Scientist: The target is a heavy-metal-associated domain-containing protein from Blautia sp., with the sequence: NKTLVKVTVNVEGMMCGHCEAHVNKAIQAAFGAEDVVSSHENGTTVFSVPEKVDEAKVEEVIKEAGYEFKGITQE

The starting nanobody is: QVQLQESGGGLVQPGGSLRLSCAASGSDISFLVLGWYRQDPGKGRELVALINHMGFTNYAGSVKGRFTISRDNAKNTVYLEMSSLKPEDTAVYYCNARDYDSDYGYDDFWGQGTQVTVSS

This is the structural model for those sequences.
């Protein structure tokens, strides 16, 4: 079983499910992740990748989707 | 689906102001994420300003406080108010519309670009 890196991004500005879908699709397009889950209630976007992602790239992707990047954890 | 046409570019002196407009046709912009990007020759496009469907805005650090993006959904138009212009703002400015109502990821639509030149 290959260990995946779990990426949790803190995102402000998501107000509804439509916002969650936008962020999911932005992350999918950028990193190829198919399991992206965004929650406006928690202010998070979570996805899994085979190797750590460039954190500056994640910030750029969130900003280009129209939301505010507040932090990132990769484990 | 959406066609974008920029206007308002030109030659301006340092410290001057310009207003760029981007008229959309073919689709309603209300749910699109709208933005202005700029590009120097031989370089990639850089995000300048963005406004999402909820009205939240993002700006490049180099333009924050000097540029203002706005949208008028009734006129199907997005604007960029540019003030305190500097020579380093010289670029081709492109209007972008991003549609997340797509089968995969999103679709980007671009205008043809308008030249902004800041020079004495």
């Amino acid at each position: 079983n290959k260990t995946l890196v779990k990426v949790t991004v803190n995102v402000e500005g998501m107000m509804c499910g439509h916002c969650e879908a936008h962020v999911n699709k932005a992350i999918q397009a950028a990193f190829g992740a198919e399991d992206v889950v965004s929650s406006h209630e928690n202010g998070t976007t979570v996805f899994s990748v085979p190797e750590k992602v460039d954190e500056a790239k994640v910030e750029e992707v969130i900003k280009e989707a129209g939301y505010e990047f507040k932090g990132i954890t990769q484990e | 689906q959406v066609q974008l046409q920029e206007s308002g570019g030109g030659l301006v002196q340092p410290g001057g102001s310009l207003r760029l407009s981007c008229a959309a046709s073919g689709s309603d912009i209300s749910f699109l994420v709208l933005g202005w990007y700029r590009q120097d020759p031989g370089k990639g496009r850089e995000l300048v300003a963005l406004i999402n469907h909820m009205g939240f805005t993002n700006y490049a650090g180099s333009v924050k406080g000097r540029f203002t993006i706005s949208r008028d959904n009734a006129k199907n138009t997005v604007y960029l108010e540019m003030s305190s212009l500097k020579p380093e703002d010289t670029a081709v400015y492109y209007c972008n519309a991003r549609d997340y109502d797509s089968d995969y990821g999103y679709d980007d639509f671009w205008g043809q670009g308008t030249q902004v030149t800041v020079s004495s």

All structures and binding outcomes here are a model's predictions, not measurements.

What do the nanobody replacements F31Y in CDR1, H53L in CDR2 and S102T in CDR3 do?

Colleague: The calculation favors this design, so it becomes the parent sequence. Phe31 only grazes the target's His18 and His22, whereas Tyr31 rests against His18. Leu53 keeps the packing that His53 has on both histidines and adds the target's Cys19, so an aliphatic side chain may suit this helical patch. Thr102 retains serine's backbone hydrogen bond to target Lys25. Elsewhere, binder Val33 gains packing on target Ala65, and binder Asn52 a hydrogen bond to target Gly13. No single replacement can take the credit.

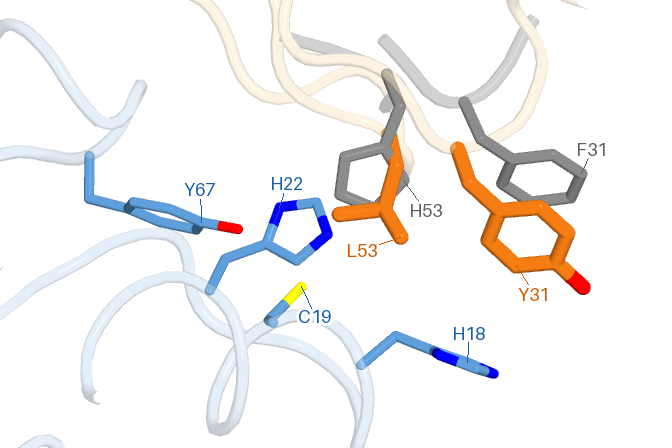
H53L and F31Y near target His18, Cys19 and His22, with old side chains gray, new ones orange and target residues blue. Only one of the repeated predictions is pictured each time, with dashes for its possible hydrogen bonds; some don't hold up in repeat predictions, and the text doesn't count them.

Scientist: What about N52I in CDR2, with Y100E and Y106P in CDR3?

Colleague: That is strongly disfavored, with no reliable placement on the target. In the parent, Asn52 hydrogen-bonds to the backbone of target Gly13 and Gly66, which isoleucine's side chain cannot do. Tyr100 covers target His22, Lys25, Ala26 and Ala65, and Tyr106 meets target Ala29. Exchanging those rings for a charge and a proline could also be costly.

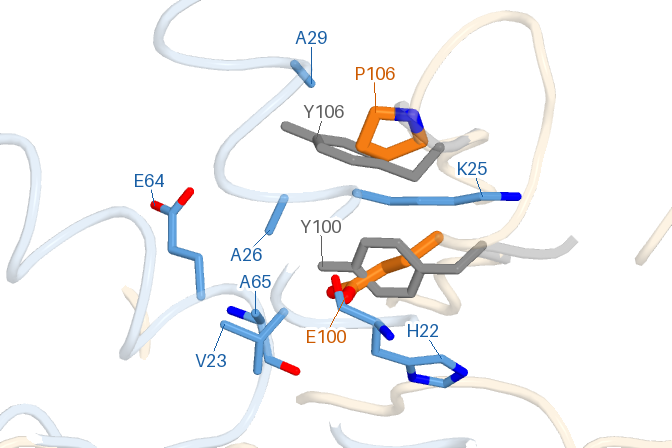
Y100E and Y106P overlaid on the parent's pose, near target His22, Lys25, Ala26 and Ala29.

Scientist: And Y104L alone, in CDR3?

Colleague: By the model, it is about as likely to bind, and the parent sequence stays. Tyr104 hydrogen-bonds to the backbone of target Gln28, while leucine makes no lasting contact. That bond seems to contribute little.

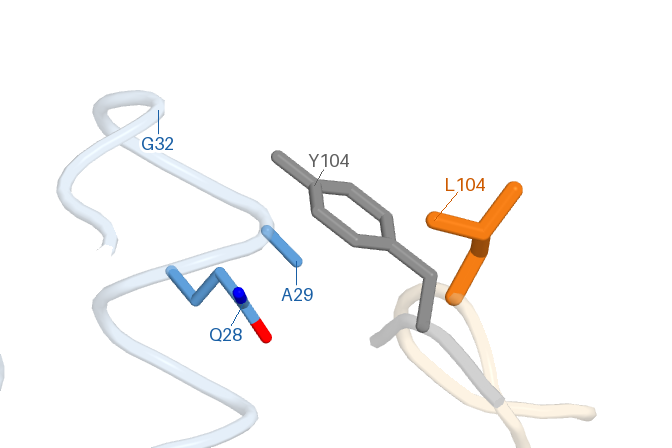
Y104L beside target Gln28, Ala29 and Gly32.

Scientist: How do L53F and N58Y in CDR2 fare with T102S?

Colleague: The design is much less likely to bind, by the model, which finds no convincing complex. Asn58 hydrogen-bonds to the backbone of target Lys63 and Tyr67, and a long tyrosine may not reproduce that geometry. Phenylalanine adds bulk where Leu53 meets the target helix, while serine restores the starting residue. Their effects cannot be separated here.

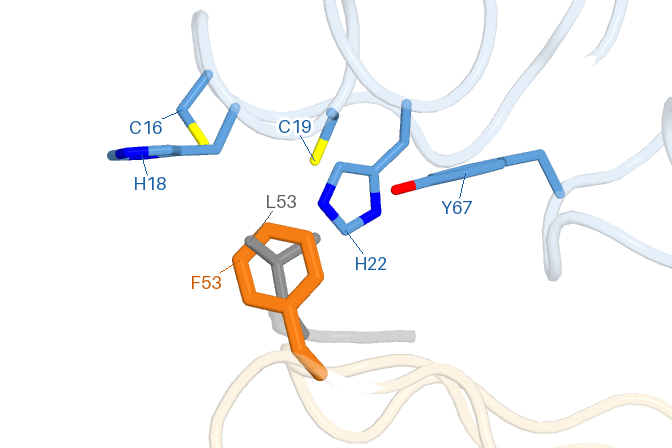
L53F among target His18, Cys19 and His22.

Scientist: Suppose the replacements are L53Y, N58D and Y104V.

Colleague: The calculation strongly disfavors them and leaves the pose uncertain. Tyrosine may crowd Leu53's site by target His18, Cys19 and His22. Aspartate has the shape of Asn58, but it is charged and cannot donate a hydrogen bond to a backbone carbonyl. Both look likelier causes than losing Tyr104.

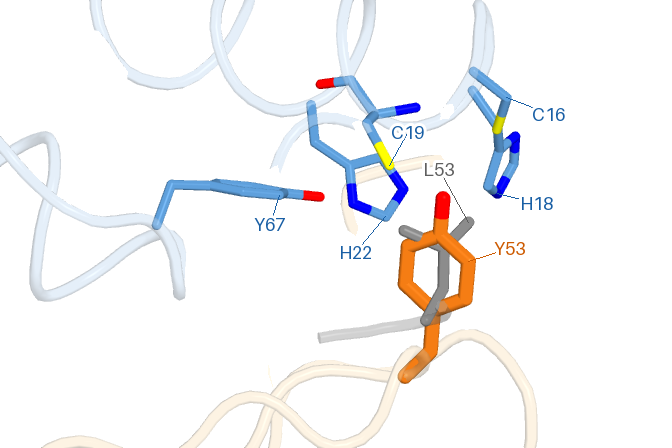
L53Y near target Cys16, His18, Cys19 and His22.

Scientist: What does Y104T do?

Colleague: The calculation is indifferent, so the parent sequence keeps tyrosine. Threonine gives up the bond to target Gln28 and finds no stable partner. Both a small polar residue and a hydrophobic one thus appear tolerable here.

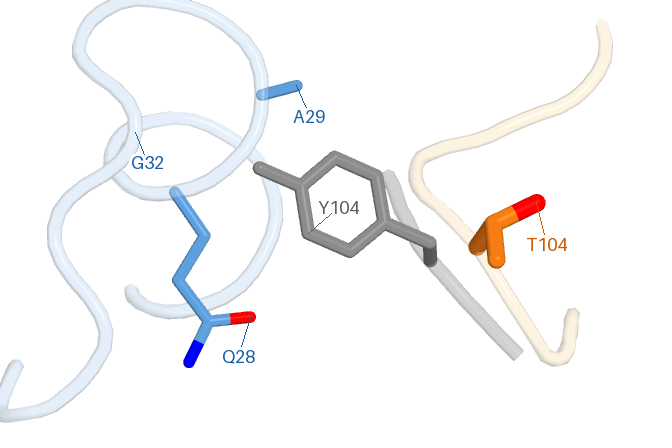
Y104T beside target Gln28, Ala29 and Gly32.

Scientist: And L53F by itself?

Colleague: It is disfavored, though less severely than with N58Y and T102S. Phenylalanine touches target His18, Cys19 and His22, as leucine does. However, binder Val33 loses target Ala65, binder Leu50 loses target Gly66, and binder Asn52 loses its bond to target Gly13. The ring may fit only by shifting its neighbors off the target.

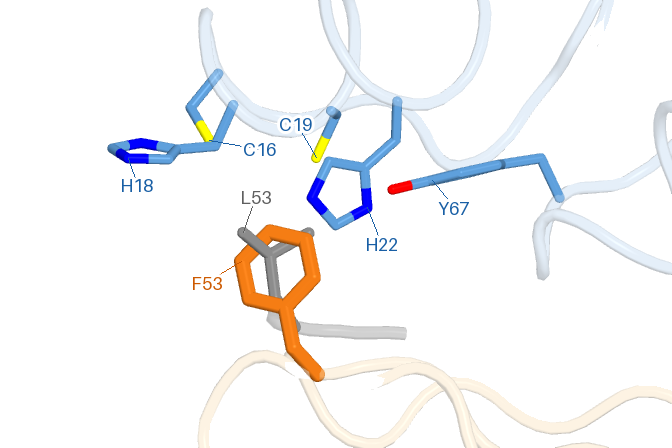
L53F with target His18, Cys19, His22 and Tyr67.

Scientist: What happens with Y31T, plus R98Y and D101T in CDR3?

Colleague: Binding becomes far less likely, by the model, and no dependable pose emerges. Arg98 forms a salt bridge with target Glu64, which neutral tyrosine cannot replace. Threonine also lacks the ring that Tyr31 lays on target His18, while Asp101 has no regular contact to lose. The missing charge pair is a plausible cause, but it is not isolated.

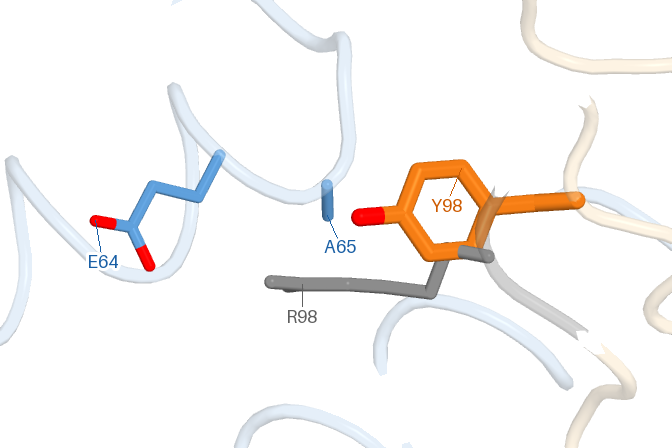
R98Y near target Glu64 and Ala65.

Scientist: How does L53I compare with the parent?

Colleague: It is disfavored by the calculation. Isoleucine keeps target His22 but loses His18 and Cys19. Binder Tyr31 and Val33 also lose their packing, and Asn52 its bond to target Gly13. Isoleucine is leucine's size but branches closer to the backbone, so shape seems to matter as well as hydrophobicity.

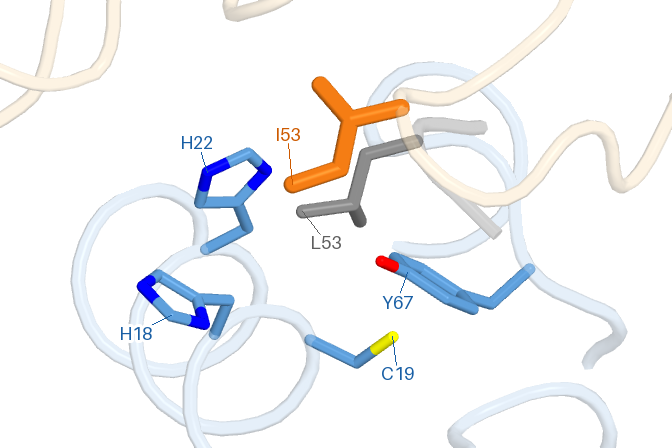
L53I among target His18, Cys19 and His22.

Scientist: And D101Y?

Colleague: The model rates it less likely to bind, so the parent sequence stands. Neither aspartate nor tyrosine touches the target consistently, and the contacts do not explain the result.

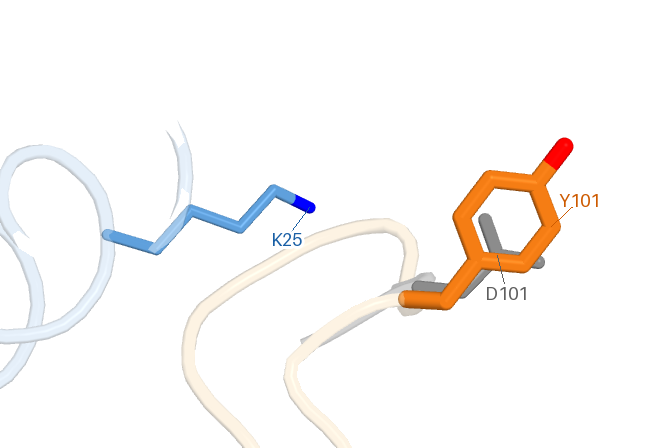
D101Y with target Lys25.

Scientist: What about L50I in CDR2, together with D101S and T102P?

Colleague: This design is favored and becomes the parent sequence. Ile50 lies against target Glu64 and Gly66, as leucine does. Ser101 brushes target Lys25, and Pro102 preserves the backbone hydrogen bond to it. The binder's framework Leu47 gains packing on target Lys63, and its Arg98 on target Glu64, although Met54 loses target Cys19 and Asn58 its bond to target Lys63. Proline may stiffen CDR3 in a useful shape, but the gain belongs to the replacements as a group.

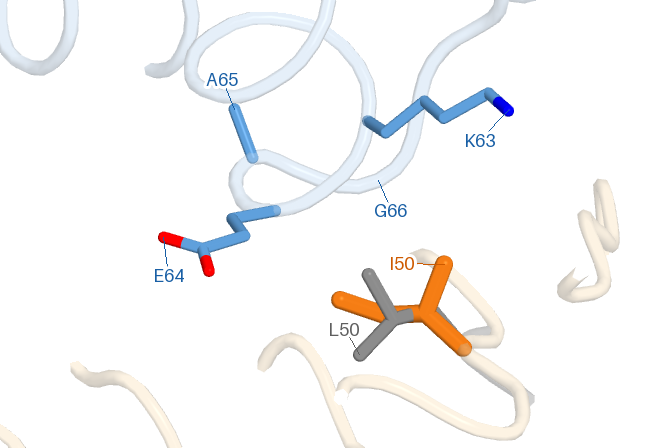
L50I near target Lys63, Glu64, Ala65 and Gly66.

Scientist: From that parent, what do L53F, M54N and Y100F do?

Colleague: They are heavily disfavored, without a trustworthy pose. L53F is already unfavorable alone in the earlier parent. Met54, in CDR2, nestles against Met15 and Cys16 in a target loop, where a shorter, polar asparagine may fit poorly. Y100F removes a hydroxyl from the ring lying on the target's helices, and its own effect cannot be read from this design.

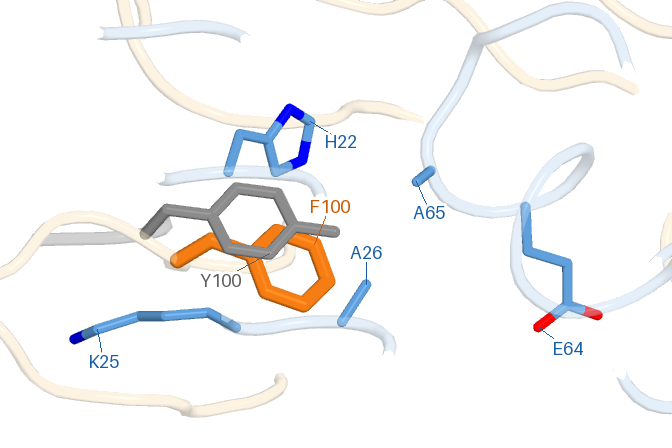
Y100F among target His22, Lys25, Ala26 and Ala65.

Scientist: How about N52I, S101D and Y106W?

Colleague: By the model, this is much less likely to bind, and its placement is unresolved. Isoleucine again removes the amide with which Asn52 reaches target Gly13 and Gly66. Aspartate returns near target Lys25, and tryptophan enlarges the ring at target Ala29. Both designs containing N52I fare badly, which casts suspicion on it without isolating it.

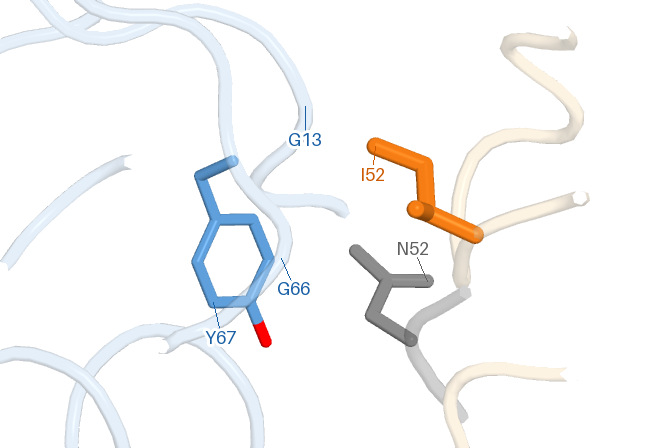
N52I beside target Gly13, Gly66 and Tyr67.

Scientist: And N52F, L53G and N58L, all in CDR2?

Colleague: The calculation strongly disfavors these, yielding no credible complex. The asparagines hydrogen-bond to the target backbone, Asn52 at Gly13 and Gly66 and Asn58 at Tyr67, and hydrocarbon side chains cannot substitute in that role. Glycine also removes leucine's packing on target His18 and His22. The loop probably loses both polar anchoring and fit.

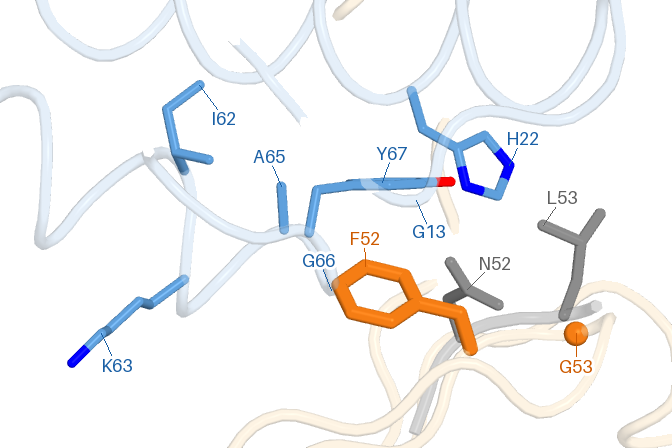
N52F and L53G overlaid on the parent's pose, near target Gly13, His22, Gly66 and Tyr67.

Scientist: What does V33A do, in CDR1?

Colleague: That replacement alone makes binding far less likely, by the model, and no reliable pose remains. Val33 sits against target Ala65. Alanine is only slightly smaller, but opposite such a short target side chain it may leave a gap that nothing else fills.

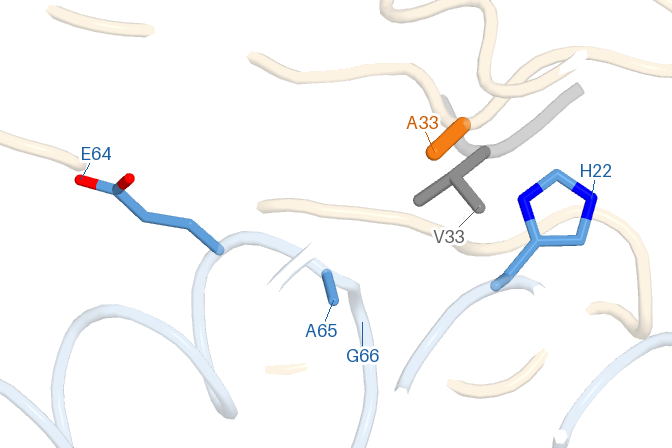
V33A near target His22, Glu64, Ala65 and Gly66.

Scientist: And V33Y with L53Y and Y104V?

Colleague: They are strongly disfavored, with no well-defined complex. Tyrosine may be too large both where Val33 meets target Ala65 and where Leu53 meets target His18 and His22. Losing Tyr104's contact with target Gln28 probably matters less, given the single replacements there.

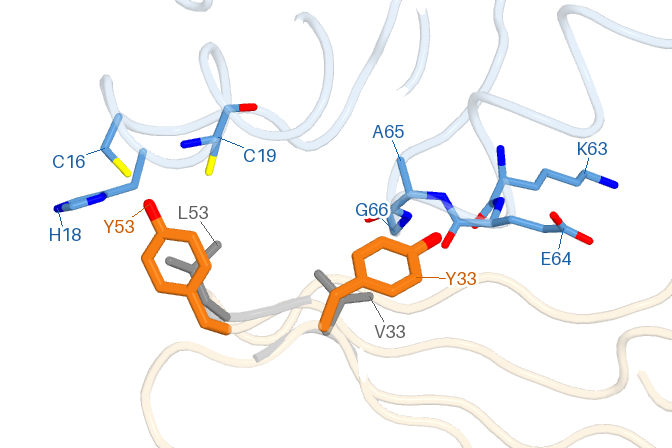
V33Y and L53Y overlaid on the parent's pose, near target His18, Cys19, Glu64 and Ala65.

Scientist: What about Y100F on its own?

Colleague: It is favored by the calculation and is carried forward. Phenylalanine keeps tyrosine's packing on target His22, Lys25, Ala26 and Ala65, along with the backbone hydrogen bond to Lys25. Binder Tyr106 also gains contact with target Ala26. The hydroxyl seems unnecessary, and removing it may spare the cost of burying a polar group. This suggests that the earlier design containing Y100F suffers from L53F, M54N or the combination.

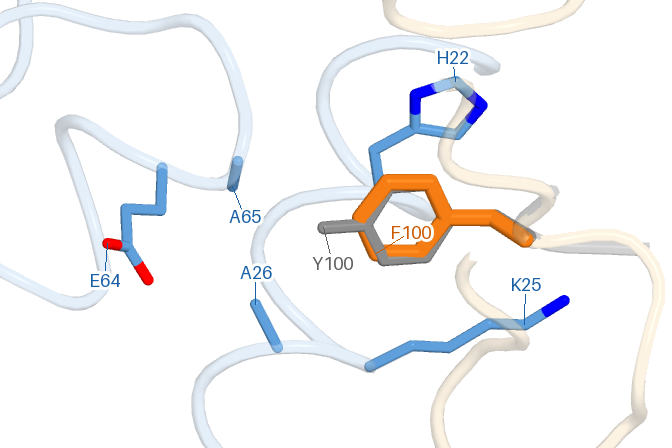
Y100F with target His22, Lys25, Ala26, Glu64 and Ala65.

Scientist: Which design comes out best overall?

Colleague: That one, which the model rates far more likely to bind than the start, though its predicted interface is only moderately confident. It carries F31Y, L50I, H53L, Y100F, D101S and S102P.

Its sequence is: QVQLQESGGGLVQPGGSLRLSCAASGSDISYLVLGWYRQDPGKGRELVAIINLMGFTNYAGSVKGRFTISRDNAKNTVYLEMSSLKPEDTAVYYCNARDFSPDYGYDDFWGQGTQVTVSS

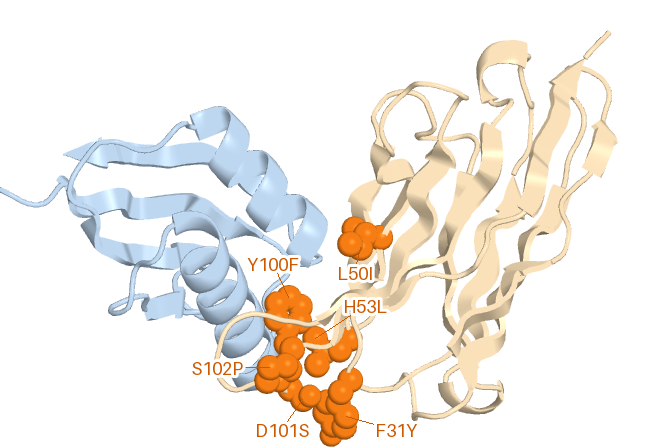
The final complex, with the target pale blue, the binder pale orange and side chains that differ from the start as orange spheres.

Scientist: So what does this target want from a binder?

Colleague: The predictions favor closely fitted hydrophobic side chains against its helices. The clearest evidence is for binder Val33 on target Ala65, Leu53 on target His18 and His22, and Phe100 across target His22, Lys25, Ala26 and Ala65.

They also favor keeping binder Asn52 and Asn58 for hydrogen bonds to the target's loop backbone, Arg98 for the salt bridge to target Glu64, and Met54 against target Met15 and Cys16, although these are changed only in combinations. Binder Phe56 lies across target Met15, Tyr67 and their neighbors, but is never varied. Position 104 tolerates leucine or threonine.

The predictions argue against shrinking binder position 33 to alanine, putting a ring or isoleucine at 53, and placing tyrosine at 101. Less directly, they warn against giving up the amides at 52 and 58 or the positive charge at 98.